Client: The target is a ribbon-helix-helix CopG domain-containing protein from Bacillota. The site mixes acidic and basic side chains with a few hydrophobic ones, so how does an antibody Fv suit one charge without offending its neighbour?

Target sequence: MSRVQFYPDKDLLKALDKDAKRYGVTMSMLVNDLLKRHYGLVPETSLSETELNSIIFQEIKDFIKSKKTGEEFDLLRASKTFSEIEMTYSGRPSTIRAKIGKNFAKAVGHHPDFKGVEVVKINDKIKRNLNNAAIYRIK

Starting design: VH: EVQLVESGGGLIQPGGSLRLSCVVSGFRVSLFYMSWIRQAPGKGLEWVSVITSSGFTEYADSVKGRFTISRDSSQNTLYLQMNSLRAEDTAVYYCARTDPFQYAWGQGTLVTVSS VL: DIQMTQSPSPLSASVGDRVTITCQASQDVYEYLNWYQQKPGKAPKLLIHDADLLEAGVPSRFSGSGSGTDFTFTISSLQPEDIATYYCQQLFSDSLTFGGGTKVEIK

Consultant: That is the difficulty: the target's Lys18 and Arg22 flank Asp19, and Lys61 and Lys65 flank Asp62. Every structure and outcome here is a prediction, with no measurement behind it. Numbering is sequential along each chain. Antibody residues carry VH or VL, and the rest are the target's. Each mutant is compared with the template, the best design so far.

Client: I'm tempted to drop the mutant with VL Tyr32Val, His49Tyr and Asp94Tyr. Would I miss a better binder?

Consultant: No, drop it; predicted binding declines sharply. In the template, VL Tyr32 in CDR-L1 rests against Arg22 and Pro112 and hydrogen-bonds to His111. Framework VL His49 hydrogen-bonds to Asp19, and VL Asp94 in CDR-L3 pairs with Lys65. Valine is short and tyrosine uncharged, so several polar links may go at once, but the mutant yields no reliable complex to inspect.

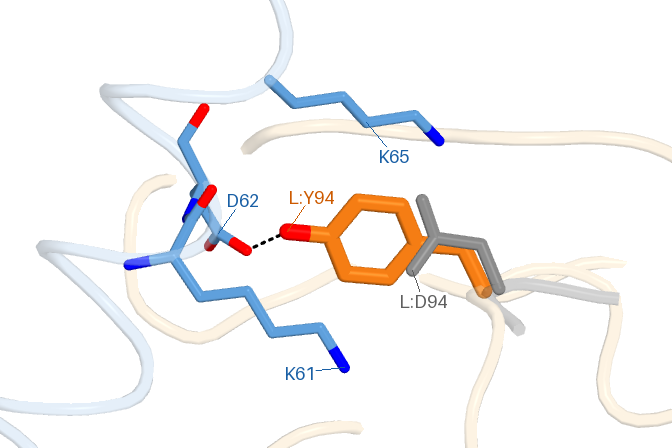
VL Asp94Tyr near Lys61, Asp62 and Lys65, with the old side chain gray, the new one orange and target residues blue. Each close-up shows one of several predicted models, with close polar atoms joined by dashes; the text counts only contacts that most of the models share.

Client: Is the mutant with VH Ser53Tyr and VL Tyr32His a stronger binder?

Consultant: No, it is predicted to be far weaker. VH Ser53 in CDR-H2 only grazes Ile55, Gln58 and Glu59. Tyrosine might crowd them, or the smaller VL His32 might cover Arg22 and Pro112 less well. The modelled placement is too uncertain to tell.

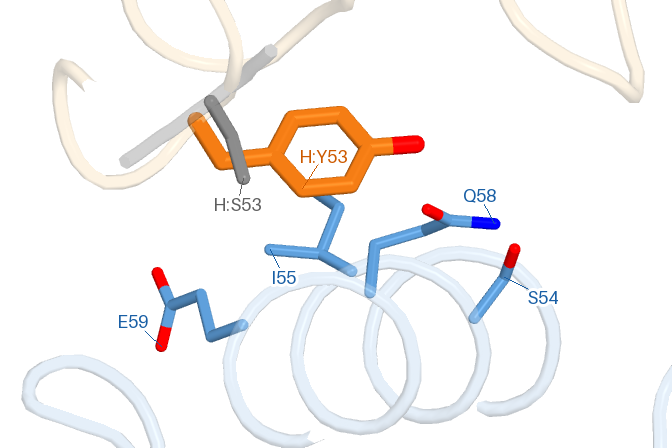
VH Ser53Tyr beside the target's Ser54, Ile55, Gln58 and Glu59.

Client: If VH Leu31Tyr and VL Tyr32Arg were made, would binding suffer?

Consultant: No, predicted binding improves, and this becomes the template. In CDR-H1, VH Tyr31 keeps leucine's contact with Leu47 and also reaches Ile55. VL Arg32 gives up the His111 hydrogen bond and Pro112 contact, but still lies against Arg22 and forms a salt bridge with Asp113. That bridge and the wider hydrophobic contact plausibly outweigh the nearby positive charges of Arg22 and Lys61, though neither change can be credited alone.

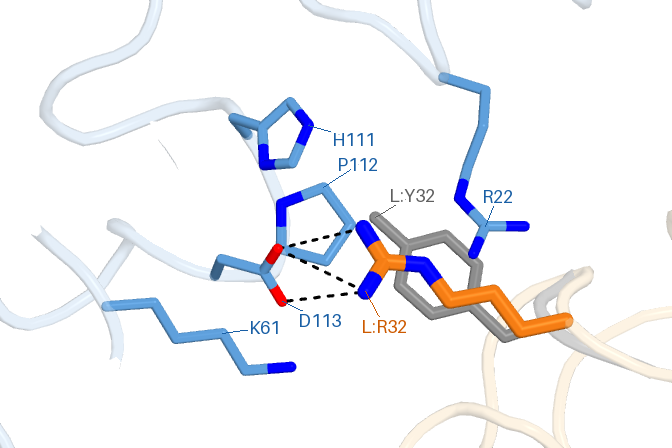
VL Tyr32Arg among Arg22, Lys61, His111, Pro112 and Asp113.

Client: Should we consider VH Phe32Ile with VL Asp94Asn a downgrade?

Consultant: Yes, a large predicted downgrade, with no dependable binding position. VH Phe32 in CDR-H1 only brushes Glu51, though its ring may support the loop. VL Asp94 bridges to Lys65 while sitting near Asp62. Neutral asparagine would relieve that repulsion but forfeit the bridge, possibly a poor trade.

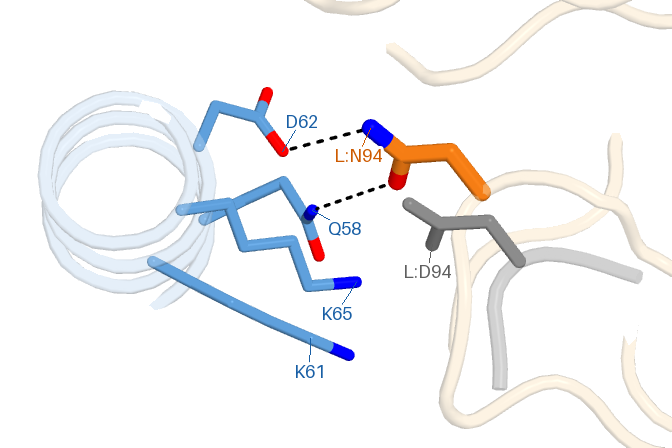
VL Asp94Asn near Gln58, Lys61, Asp62 and Lys65.

Client: Does the mutant with VL Leu91Asp and Phe92Met lose or gain affinity?

Consultant: It gains predicted affinity and becomes the template. Both positions are in CDR-L3. VL Leu91 hardly meets Arg22, whereas aspartate forms a salt bridge with it, and VL Met92 lies on Pro112 as phenylalanine does. The new charge pair is the likelier cause, although VH contacts also shift, with new hydrogen bonds to Gln58 and Asp62 and one lost to Tyr23.

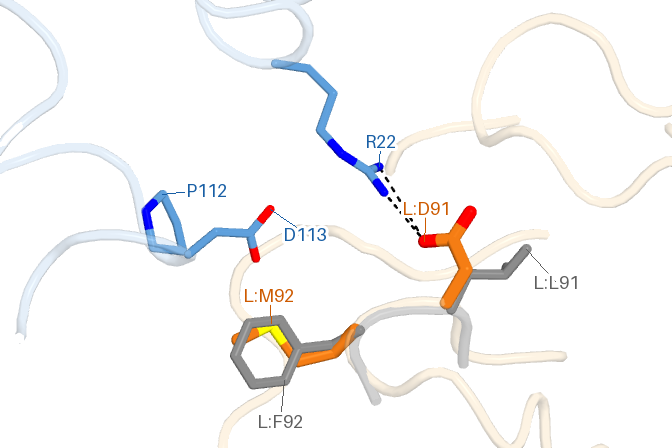
VL Phe92Met and Leu91Asp with Arg22, Pro112 and Asp113.

Client: Do VH Tyr33Glu, VH Phe101Pro and VL Met92Phe leave affinity intact?

Consultant: Predicted affinity actually increases, so all three enter the template. In CDR-H1, VH Glu33 loses tyrosine's hydrogen bond to Asp62 and most of its contact with Gln58. In CDR-H3, VH Pro101 keeps Tyr23 but lets go of Asp19 and Arg22. VL Phe92 stays on Pro112. These contacts don't explain the gain. Proline may stiffen the loop, and VH Phe32, Thr52 and Ser54 now settle against Glu51, Gln58 and Glu59, respectively.

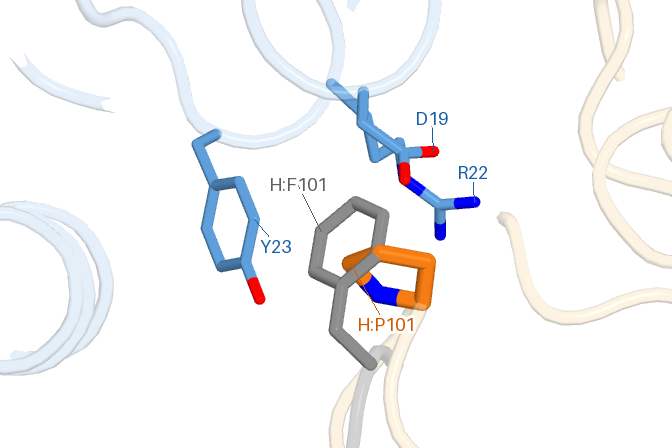
VH Phe101Pro beside Asp19, Arg22 and Tyr23.

Client: Would dropping the mutant with VH Tyr31Leu, VL Arg32Tyr and VL Asp91Leu mean missing a better binder?

Consultant: No, drop it; predicted binding falls steeply. VH Leu31 still reaches Leu47 and Ile55, and VL Tyr32 still covers Arg22 and Pro112. However, the Asp113 salt bridge disappears, and VL Leu91 makes no lasting contact where aspartate holds Arg22 by both a salt bridge and a backbone hydrogen bond. VL Asp94 also loses a bridge to Lys61. I infer that packing cannot replace these charge pairs.

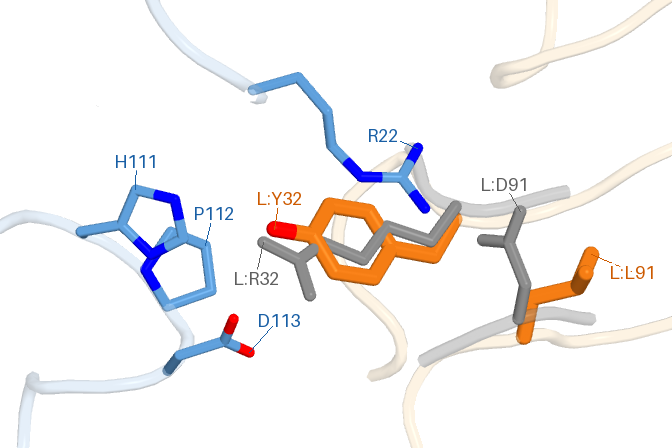
VL Arg32Tyr and Asp91Leu with Arg22, His111, Pro112 and Asp113.

Client: Is the mutant with VH Pro100Phe and VL Tyr30Phe a stronger binder?

Consultant: No, it is predicted to bind about as well, so the template stays. In CDR-H3, VH Phe100 extends proline's Arg22 contact to Asp19 and Tyr23. In CDR-L1, VL Phe30 retains Pro112 and Lys115, suggesting the hydroxyl is dispensable. Any gain may be offset as VL Arg32 leaves Pro112 and VL Asp91 loses its backbone hydrogen bond to Arg22.

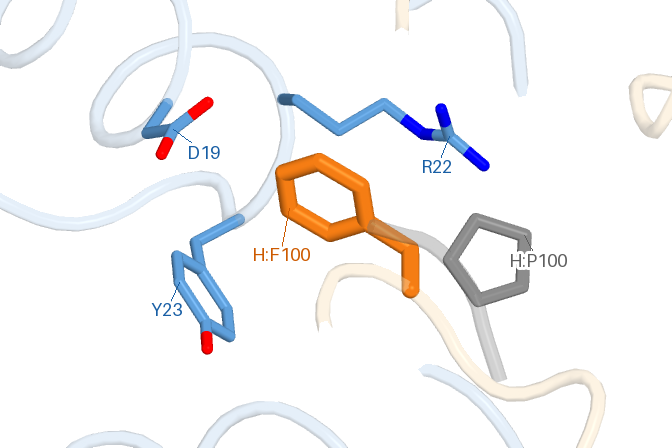
VH Pro100Phe beside Asp19, Arg22 and Tyr23.

Client: Would binding suffer with VH Tyr31His and VL Asp50Leu?

Consultant: Yes, predicted binding suffers. VH His31 still touches Leu47 and Ile55, though it is more polar. In CDR-L2, VL Leu50 keeps the backbone hydrogen bond to Lys18 and lies against Lys18 and Arg22, but loses aspartate's salt bridge with Arg22. That bridge may be worth more than escaping the like charge of Asp19.

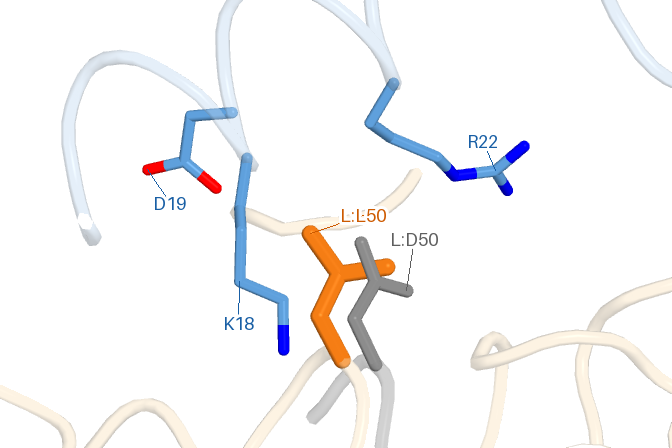
VL Asp50Leu among Lys18, Asp19 and Arg22.

Client: Is VH Ser53Met with VL Arg32Tyr a downgrade from the template?

Consultant: Yes, a severe one in the predictions, and no trustworthy complex emerges. Tyrosine cannot make arginine's salt bridge with Asp113, and methionine adds bulk where serine just skims Ile55 and Gln58. Both larger residues at VH position 53 appear in poor mutants, which hints at crowding, but each comes with a change at VL position 32.

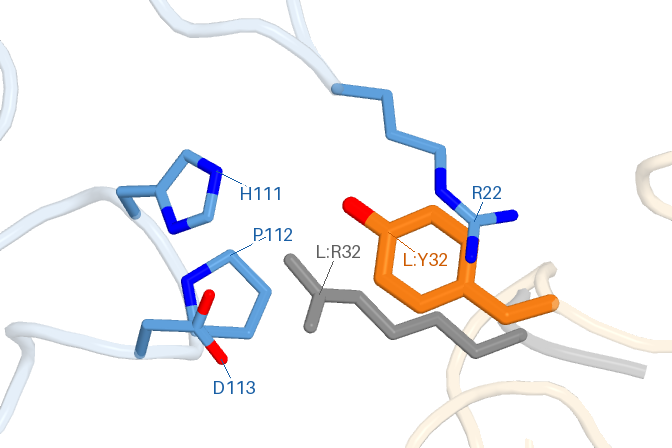
VL Arg32Tyr near Arg22, His111, Pro112 and Asp113.

Client: Do VH Phe56Gly, VL Asp50Tyr and VL Asp91Asn together lose or gain affinity?

Consultant: They lose a great deal of predicted affinity. Both aspartates that pair with Arg22 become neutral, and glycine removes the CDR-H2 ring that lies across Asp62 and Lys65. Either loss could matter, and the mutant's position is too doubtful to separate them.

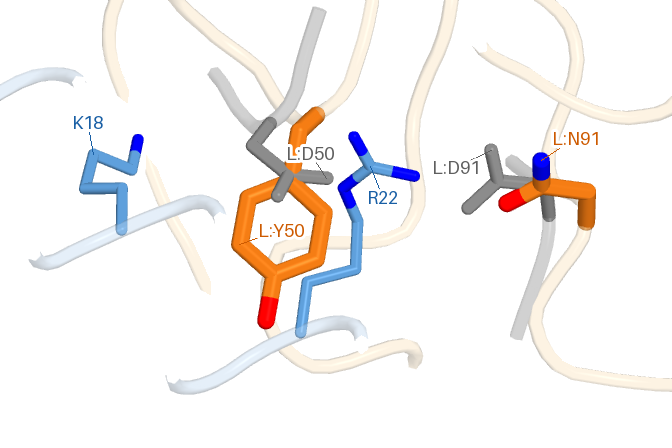
VL Asp50Tyr and Asp91Asn with Lys18 and Arg22.

Client: Do VH Tyr31Trp and Thr52Gln leave affinity intact?

Consultant: Yes, predicted affinity is essentially intact, and the template stays. The broader tryptophan adds Thr45 and Ser46 to the Leu47 and Ile55 contacts. In CDR-H2, VH Gln52 remains against Gln58 but lacks threonine's hydrogen bond to Asp62. VL also loses a hydrogen bond to Arg22 and the bridge to Lys61, so gains and losses may cancel.

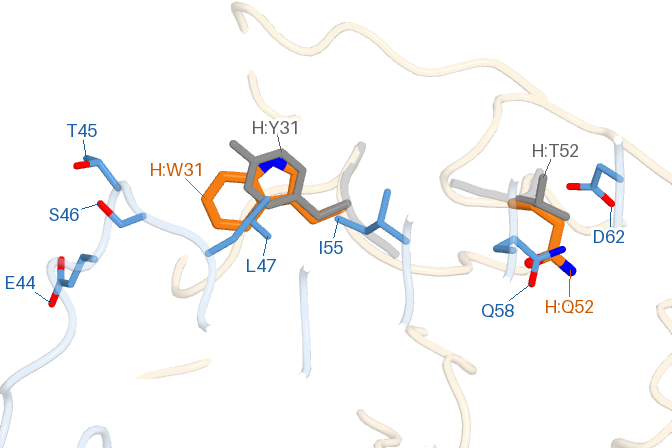
VH Tyr31Trp and Thr52Gln with Glu44, Thr45, Ser46, Leu47, Ile55, Gln58 and Asp62.

Client: I'm tempted to drop VH Arg28Gln, VH Phe56Leu and VL Asp52Gln as a set. Would I miss a better binder?

Consultant: No, predicted binding declines greatly, with no convincing arrangement on the target. VH Arg28 in CDR-H1 scarcely reaches Thr45, but VL Asp52 in CDR-L2 bridges to both Lys14 and Lys18, which neutral glutamine cannot do. Leucine also offers Asp62 and Lys65 less flat surface than phenylalanine. I suspect these two changes most.

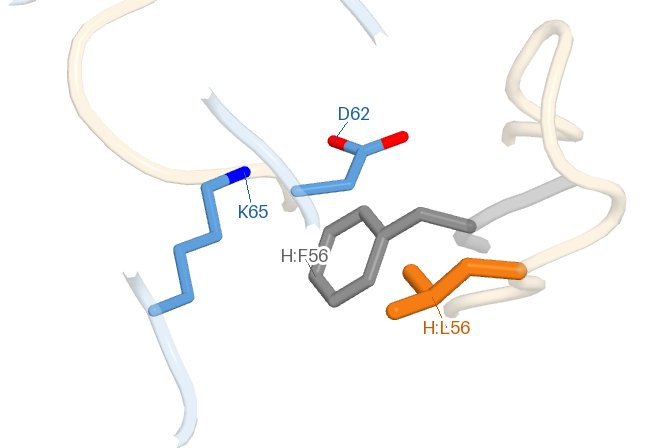
VH Phe56Leu beside Asp62 and Lys65.

Client: Is the mutant with VH Glu58Asp, VL Arg32Tyr and VL Asp91Leu a stronger binder?

Consultant: No, it is predicted to be weaker. VH position 58 in CDR-H2 makes no sustained target contact with either acid. VL Tyr32 keeps only Arg22, losing Pro112 and Asp113, and VL Leu91 releases Arg22. Both mutants carrying this VL pair fall behind, which supports a role for the salt bridges. The contacts don't show clearly why this decline is smaller.

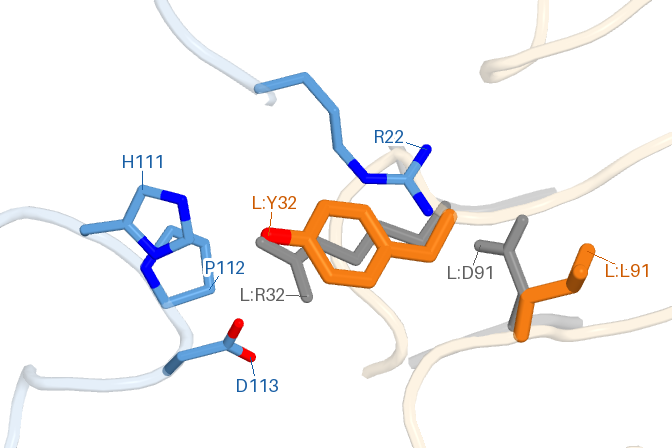
VL Arg32Tyr and Asp91Leu near Arg22, His111, Pro112 and Asp113.

Client: Which design is best overall?

Consultant: The template carrying VH Leu31Tyr, Tyr33Glu and Phe101Pro with VL Tyr32Arg and Leu91Asp. It is predicted to bind far better than the start, and its interface is modelled with confidence.

Final design: VH: EVQLVESGGGLIQPGGSLRLSCVVSGFRVSYFEMSWIRQAPGKGLEWVSVITSSGFTEYADSVKGRFTISRDSSQNTLYLQMNSLRAEDTAVYYCARTDPPQYAWGQGTLVTVSS VL: DIQMTQSPSPLSASVGDRVTITCQASQDVYERLNWYQQKPGKAPKLLIHDADLLEAGVPSRFSGSGSGTDFTFTISSLQPEDIATYYCQQDFSDSLTFGGGTKVEIK

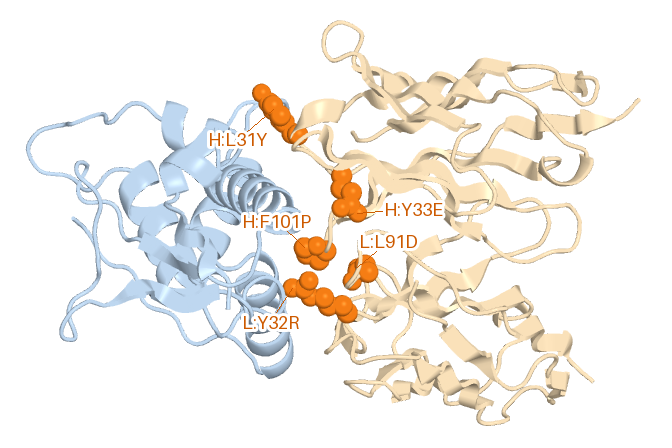
The whole final complex, with the target pale blue, the binder pale orange and side chains that differ from the start as orange spheres.

Client: So what does this target want from a binder?

Consultant: The predictions favor charges matched residue by residue: aspartates at VL 50 and 91 for Arg22, at VL 52 for Lys14 and Lys18, and at VL 94 for Lys61 and Lys65, with VL Arg32 for Asp113. Around these, they favor rings at VH 31 for Leu47 and Ile55, at VH 56 for Asp62 and Lys65, and at VL 30 and 92 for Pro112, although methionine also serves at VL 92. VH Pro100 and Pro101 cover Arg22 and Tyr23, while the small hydroxyl side chains of VH Thr52 and Ser54 hydrogen-bond to Asp62.

They argue against neutralizing the paired charges, even beside a like charge, and more tentatively against enlarging VH Ser53 or shrinking VH Phe56. Extra aromatic surface brings no clear predicted gain where polar links are lost alongside it. Because the changes come in groups, each single-position preference remains an inference.